The target is ketopantoate hydroxymethyltransferase from Bacillota; the sequence shown may be a single domain of it. The binder is a nanobody, and both chains are numbered sequentially as written.

Target sequence: MIPITFLEDVADYVDGRITKVVLNGYYEITDFDVKQVREGIINMEYKVHNGAVPLITLIELRDSSNNVISSNNVYVPITTDTIITQTIRVKEG

Starting nanobody, the first baseline: QVQLVESGGGSVQAGGSLRLSCAASGSISSFLLMAWFRQAPGKGREGVAVIYAAGGSYDAVKGRFTISQDNAKNTLYLQMNSLKPEDTAMYYCAALARPTTYGWDNLPDAIDYWGQGTQVTVSS

Structure prediction before any mutation:
Amino acid sequence: MIPITFLEDVADYVDGRITKVVLNGYYEITDFDVKQVREGIINMEYKVHNGAVPLITLIELRDSSNNVISSNNVYVPITTDTIITQTIRVKEG
Amino acid sequence: QVQLVESGGGSVQAGGSLRLSCAASGSISSFLLMAWFRQAPGKGREGVAVIYAAGGSYDAVKGRFTISQDNAKNTLYLQMNSLKPEDTAMYYCAALARPTTYGWDNLPDAIDYWGQGTQVTVSS
């Protein structure tokens, strides 16, 4: 059993590694409205303006060296200014 | 260092079809996306269709055009069906090699490689 305080430290580490969102493998977002760790959960919010990416097919979280930390295939049409909320929970398997 | 050369343009009557090709002088497998843009006289350059290396595609003409690529031939295609007079424009092949903060509306400012264009004329 991994102590909860260590799981929270892992979440802090992961949060520190995430520096950007990359949509469709090319479109970078570096400005987060929310990026915080609370109770072992990494919460992120960021904006996608209407006209920026008409259809999101892939969302990646990357570090500053462009290593992929998280990758999700999606289908999200962007027809208005949109706030995207993502969470990552660090837990014992 | 990559050159893009479009072909397949021409004149067609409304309702017809054309297939555009864009031949690259080097490998296209390393591009993050390839796209077709068009420009009608007196108008700005607008995005028509895009294909992403990460997967997926999008067209701005409600499914009438299909973008595809053949990495073995280093060629991008645009199948244009149900052509309308408003599709009359110079069509440009484009490729992006690096990530950008420029979105779809400003993507031309981030494009690394442009073709010379091929004219498509659709008569009624």

No binding was measured: the structures and the effects of every substitution reported here are computed, being the output of a structure prediction model.

## Variant 1: T100R

Owing to T100R, the complex was predicted to weaken. Residue 100 lies in CDR3 of the binder, where T100 packed against the target's Y26 and its backbone hydrogen-bonded to the backbones of target Y26 and E28. R100 kept the backbone bonds but lost the packing on Y26, and neighboring T101 lost its contact with E28. A long, charged side chain was probably a poorer fit beside the aromatic ring than the compact threonine. The starting design remained the baseline.

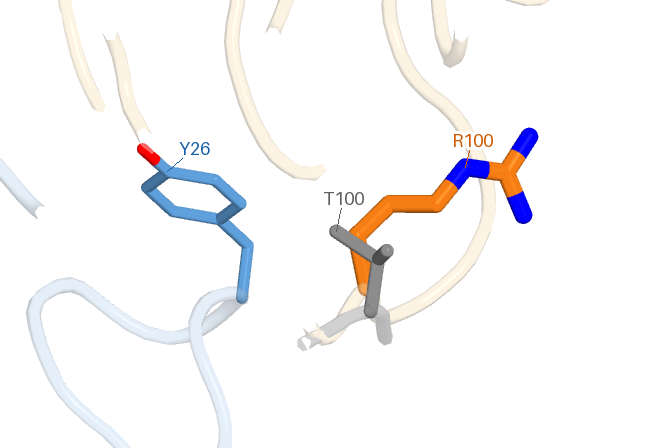
Close-up of T100R beside target residue Y26, with the old side chain in gray, the new one in orange and the target in blue. These views use one predicted model apiece and draw its polar contacts as dashes; only those that persist from model to model count as bonds in the text.

## Variant 2: Y52Q/G55L/D105H

With Y52Q/G55L/D105H applied, binding to the target was presumably much reduced. In CDR2, Y52 had hydrogen-bonded to the target's N24 and packed on N24 and Y26, while the backbone of G55 had bonded to T57. In CDR3, D105 had packed on target G51 and paired with it through the backbone. The model gave no reliable placement for the variant, so its new contacts could not be read. Glutamine lacks the aromatic ring of tyrosine, which may have mattered, but the three substitutions were not separated. The baseline was unchanged.

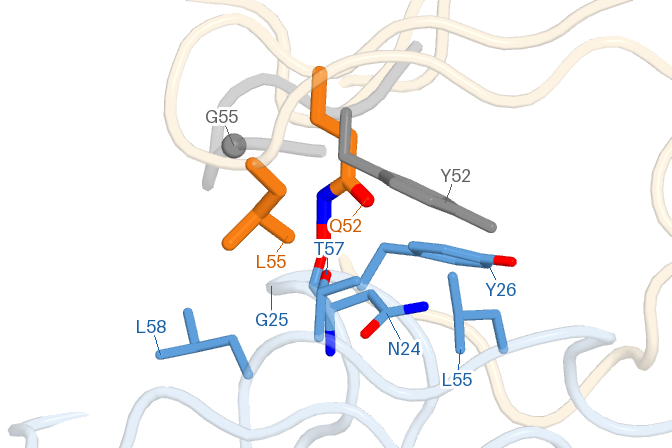
Close-up of Y52Q and G55L near target residues N24, G25, Y26, L55, T57 and L58.

## Variant 3: Y58I/P99T

When Y58I/P99T was modeled, the complex with the target was predicted to be essentially unaffected. Y58, in CDR2, had packed on the target's P54; I58 touched both P54 and L55. P99, in CDR3, had packed on E28; T99 packed on Y26 and E28 and added a hydrogen bond to E28, consistent with its polar hydroxyl. Against these gains, the binder's T101 lost its packing on E28, which may explain the even balance. The pair was not carried forward.

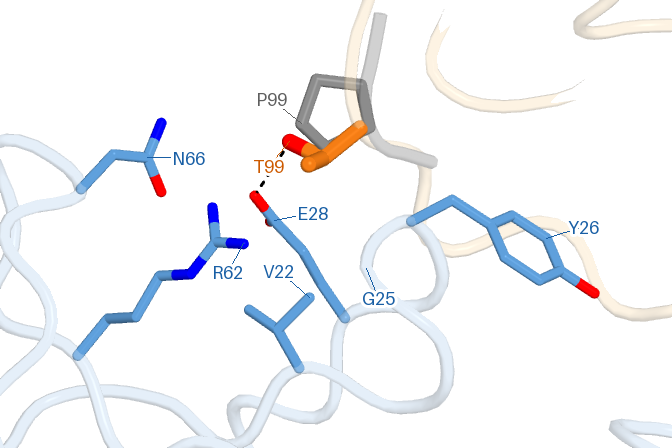
Close-up of P99T near target residues V22, G25, Y26, E28, R62 and N66.

## Variant 4: L32I/L96A

Owing to L32I/L96A, the complex was predicted to weaken severely. L32 in CDR1 and L96 in CDR3 had both packed on the target's Y26. No dependable pose emerged for the variant. Alanine is much smaller than leucine and probably left part of the tyrosine uncovered, although the contribution of L32I could not be told apart. The starting design was retained as the baseline.

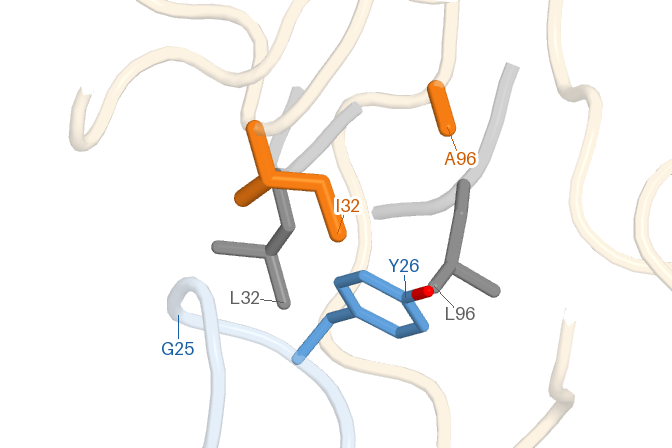
Close-up of L32I and L96A near target residues G25 and Y26.

## Variant 5: Y58I/P99T/D109N

With Y58I/P99T/D109N applied, binding to the target was presumably enhanced. The first two substitutions made the same contacts as in variant 3: I58 on the target's P54 and L55, and T99 on Y26 and E28 with a hydrogen bond to E28. Residue 109, late in CDR3, had no steady target contact as either aspartate or asparagine. Elsewhere, D105 gained a hydrogen bond to target H49, but G55 lost its backbone bond to T57, T101 its packing on E28, and W104 its backbone pairing with G51. Since Y58I/P99T alone had been neutral, the comparison points to D109N in this context, but the contacts do not show how it helped. All three substitutions were carried forward as the new baseline.

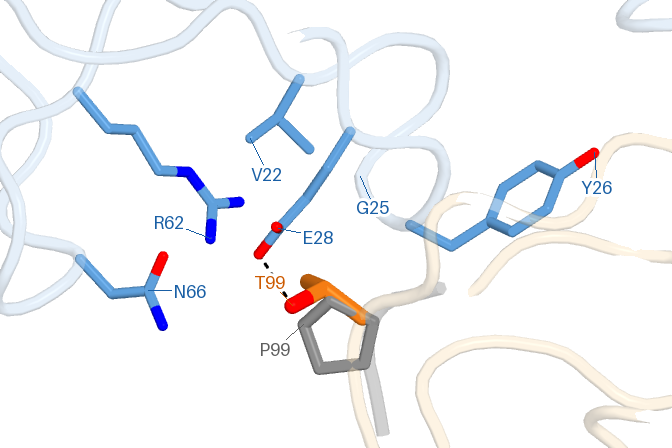
Close-up of P99T, in the variant also carrying Y58I and D109N, near target residues V22, G25, Y26, E28, R62 and N66.

## Variant 6: A54L

When A54L was modeled, the complex with the target was predicted to be strongly destabilized. A54, in CDR2, had only grazed the target's N24, G25 and L58. With leucine there, the model no longer placed the binder with confidence. The likeliest reason is size: a small side chain fitted this close passage, and a larger one may have crowded it. The baseline from variant 5 stood.

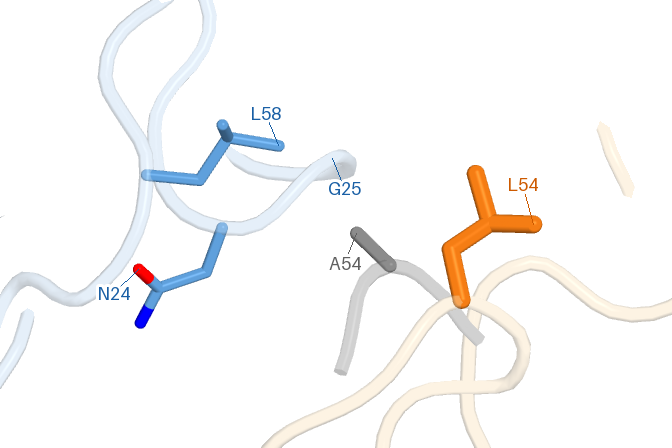
Close-up of A54L near target residues N24, G25 and L58, with the variant laid onto the earlier design's pose.

## Variant 7: L96M/Y102V/G103I

Owing to L96M/Y102V/G103I, the complex was predicted to weaken severely. All three residues belong to CDR3. L96 had packed on the target's Y26, Y102 had lightly touched Y26 and Y27, and G103 had sat close to Y26, Y27, G51 and A52. The variant had no trustworthy pose. Replacing glycine with branched isoleucine may have crowded the target, but the substitutions came together and none could be singled out. The baseline was kept.

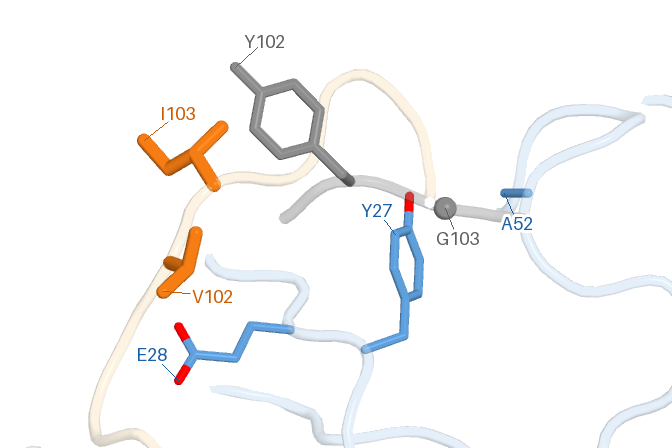
Close-up of Y102V and G103I near target residues Y27, E28 and A52, with the variant laid onto the earlier design's pose.

## Variant 8: T99R

With T99R applied, binding to the target was presumably reduced. T99 had packed on the target's Y26 and E28 and hydrogen-bonded to E28. R99 reached further, touching V22 and N66 as well, and formed a salt bridge with E28. It also came near the target's R62, and repulsion between the two positive charges probably offset the added contacts. T99 stayed in the baseline.

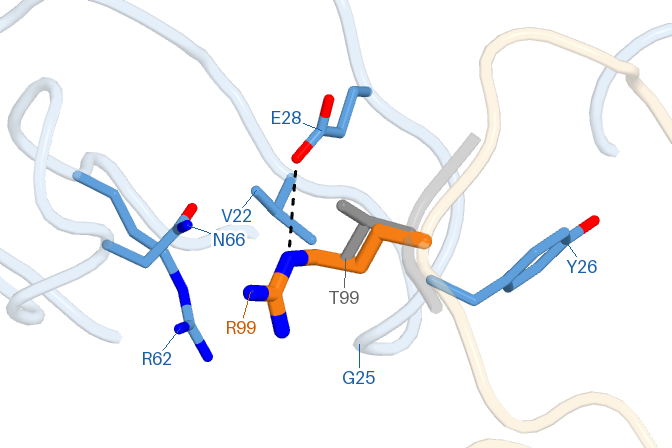
Close-up of T99R near target residues V22, G25, Y26, E28, R62 and N66.

## Variant 9: T101P

When T101P was modeled, the complex with the target was predicted to be about as stable as before. Residue 101, in CDR3, brushed the target's Y27 and E28 with either side chain. The unchanged contacts agree with the neutral result. T101P was not carried forward.

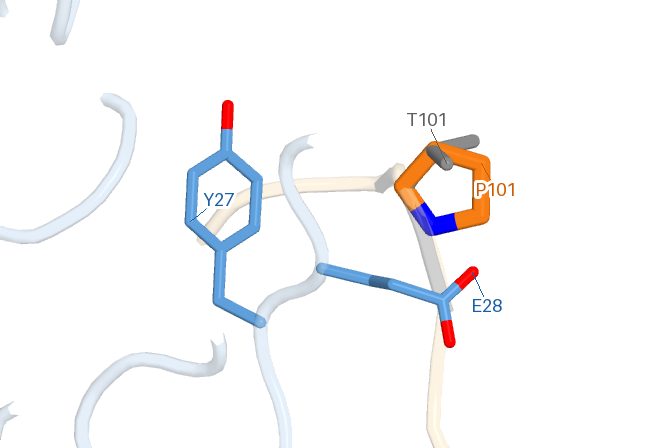
Close-up of T101P near target residues Y27 and E28.

## Variant 10: G55D/L96F

Owing to G55D/L96F, the complex was predicted to weaken severely. G55, in CDR2, had lain lightly against the target's T57, and L96, in CDR3, had packed on Y26. Neither new side chain could be placed reliably. Phenylalanine is bulkier and more rigid than leucine and may not have fitted against Y26, but G55D could equally have been responsible. The baseline did not change.

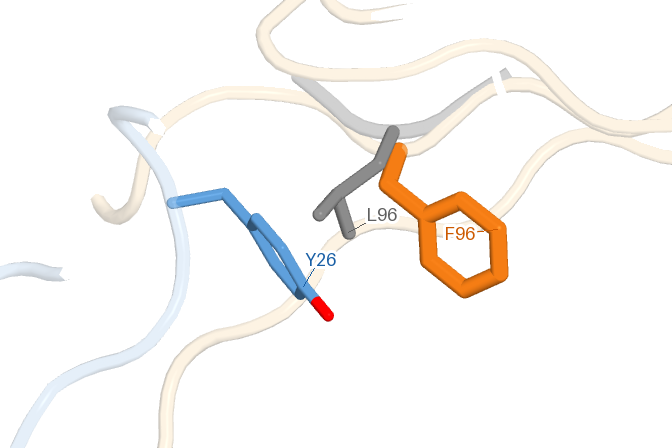
Close-up of L96F near target residue Y26, with the variant laid onto the earlier design's pose.

## Variant 11: T99I

With T99I applied, binding to the target was presumably much reduced. T99 had packed on the target's Y26 and E28 and hydrogen-bonded to E28. Isoleucine cannot make that side-chain bond, and no convincing pose was found. The missing bond is unlikely to be the whole explanation, because the original P99 lacked it too. T99 was retained.

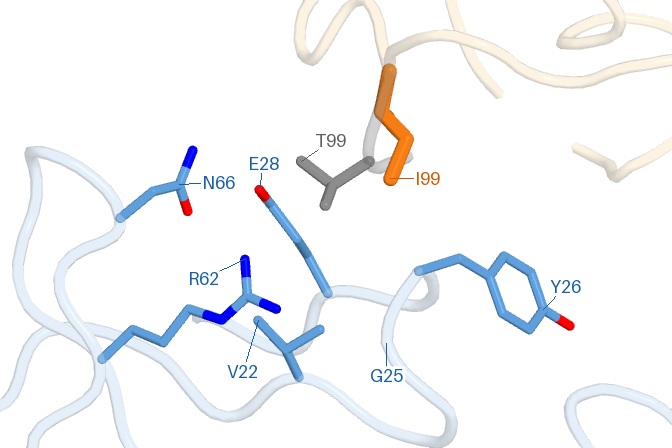
Close-up of T99I near target residues V22, G25, Y26, E28, R62 and N66, with the variant laid onto the earlier design's pose.

## Variant 12: I58F

When I58F was modeled, the complex with the target was predicted to be stabilized. I58 had packed on the target's P54 and L55; F58 packed on P54 alone, while the backbone of nearby G55 regained its hydrogen bond to T57. A flat aromatic ring often packs well against proline, which may account for the gain despite the lost L55 contact. I58F was carried forward into a new baseline.

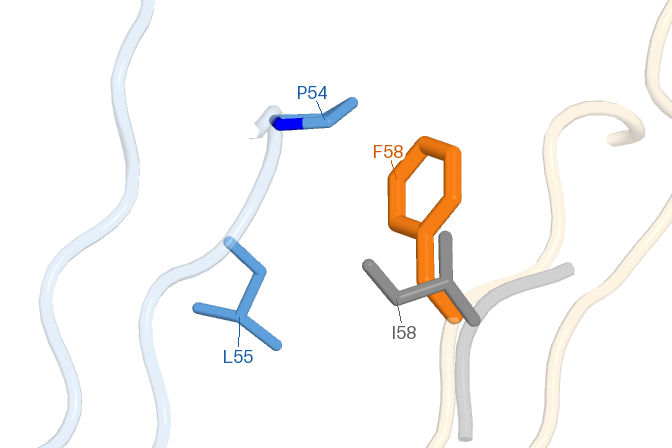
Close-up of I58F near target residues P54 and L55.

## Variant 13: T101Y

Owing to T101Y, the complex was predicted to weaken severely. The CDR3 residue T101 had only skimmed the target's Y27 and E28. The tyrosine variant yielded no credible pose, perhaps because the much larger side chain had too little room. The baseline kept T101.

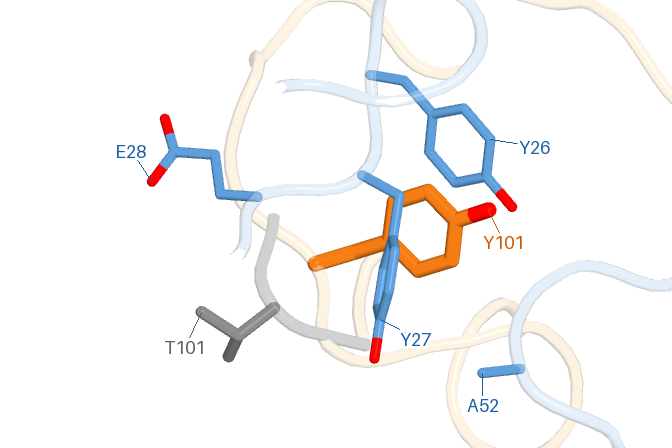
Close-up of T101Y near target residues Y26, Y27, E28 and A52, with the variant laid onto the earlier design's pose.

## Variant 14: T101A

With T101A applied, binding to the target was presumably much reduced. A101 made the same slight contacts with the target's Y27 and E28 as T101 had, and W104 even gained a backbone hydrogen bond with G51. The contacts therefore do not explain the loss. Nor does the missing hydroxyl suffice, since proline also lacks one and was neutral here. T101 was kept again.

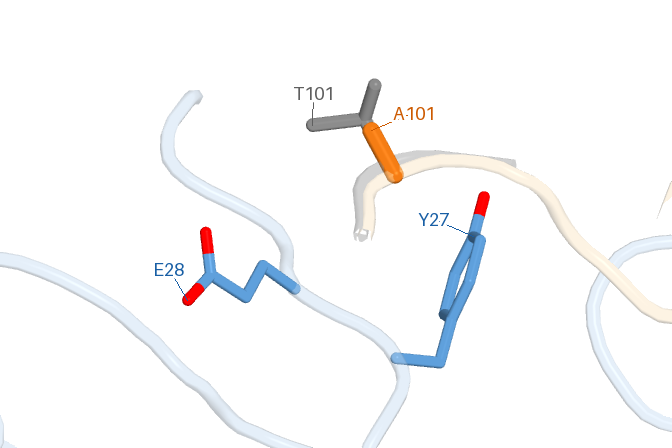
Close-up of T101A near target residues Y27 and E28.

## Variant 15: F58W/Y102V

When F58W/Y102V was modeled, the complex with the target was predicted to be stabilized. F58 had packed on the target's P54; W58 covered both P54 and L55, as its larger aromatic surface would allow. In CDR3, Y102 had touched Y26 and Y27 lightly, whereas V102 touched only Y27. A54 now packed on N24 and W104 paired with G51 through the backbone, while L107 lost its packing on Y26. The wider contact of W58 may have helped, but the two substitutions were not tested apart. Both were carried forward as the new baseline.

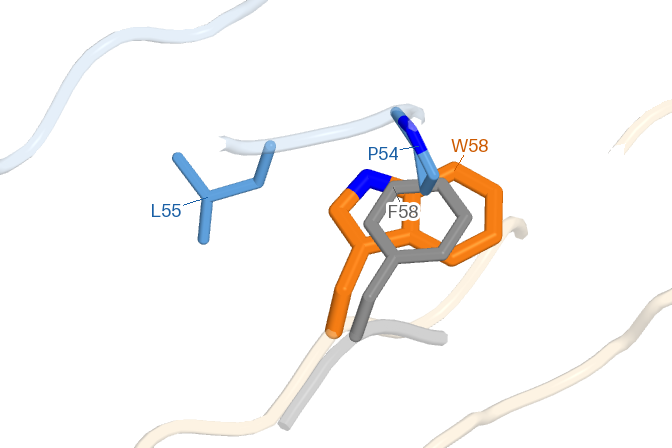
Close-up of F58W near target residues P54 and L55.

## Variant 16: G56L/G103A

Owing to G56L/G103A, the complex was predicted to weaken. In CDR2, G56 had barely met the target's T57; L56 packed on T57 and Y75. In CDR3, G103 had lain near Y27, G51 and A52; A103 packed on A52. Meanwhile Y52 exchanged its packing on Y26 for L55 and T57, A54 lost N24, and G55 lost its backbone bond to T57. The added bulk probably disturbed established CDR2 contacts, though the two substitutions were not separated. The baseline from variant 15 stood.

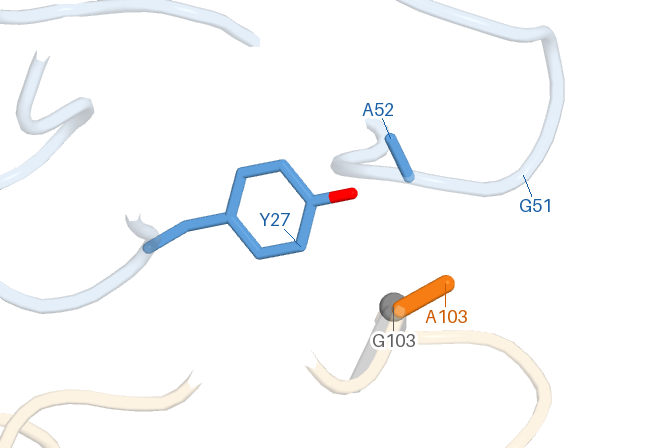
Close-up of G103A near target residues Y27, G51 and A52.

## Variant 17: Y52L/T100I

With Y52L/T100I applied, binding to the target was presumably reduced. L52 still packed on the target's N24 and Y26 but lost the hydrogen bond that Y52 had made to N24. I100 kept every listed contact of T100: packing on Y26 and backbone bonds with Y26 and E28. The lost bond to N24 is a plausible cause, but the substitutions were made together. Neither was carried forward.

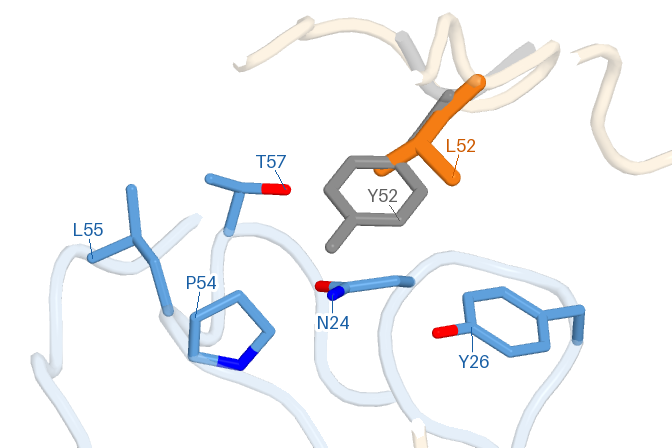
Close-up of Y52L near target residues N24, Y26, P54, L55 and T57.

## Final design

The best design overall was variant 15, which differs from the starting nanobody by Y58W/P99T/Y102V/D109N. Its complex was predicted to be far stronger than that of the start.

Final nanobody: QVQLVESGGGSVQAGGSLRLSCAASGSISSFLLMAWFRQAPGKGREGVAVIYAAGGSWDAVKGRFTISQDNAKNTLYLQMNSLKPEDTAMYYCAALARTTTVGWDNLPNAIDYWGQGTQVTVSS

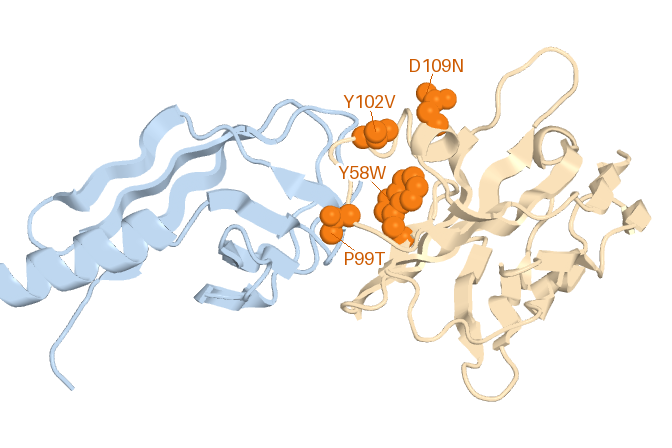
The whole final complex, with the target in pale blue, the binder in pale orange and the side chains that differ from the start as orange spheres.

## What this target wants from a binder

The predictions favor a binder that covers the target's Y26 with compact, mostly nonpolar side chains. L32, L33, L96 and T100 all packed there in the final design. L96 was best left alone: alanine, methionine and phenylalanine each appeared in much weaker variants, though always alongside other substitutions. At position 100, threonine was preferred to arginine.

Beside Y26, the target's N24 favored a side chain that can both pack and hydrogen-bond, as Y52 did; both variants that replaced it were predicted to be weaker, again in combinations. Near E28, a small polar T99 was favored over arginine, which also approached R62, and over isoleucine.

The target's P54 and L55 favored a broad aromatic residue at binder position 58. Phenylalanine outperformed isoleucine directly; tryptophan came with a further gain, but together with Y102V.

Where the loops pass close to the target, the predictions advise against bulk. A54L was strongly unfavorable by itself, and variants enlarging G55, G56 or G103 all weakened, with their individual effects unresolved. Position 101 tolerated threonine or proline but neither alanine nor tyrosine, so size alone does not settle that choice. The backbone pairing of W104 and D105 with target G51, and of W104 with A52, also seems worth preserving. Finally, D109N suggests that a residue without steady target contact can still matter, for reasons the contacts leave open.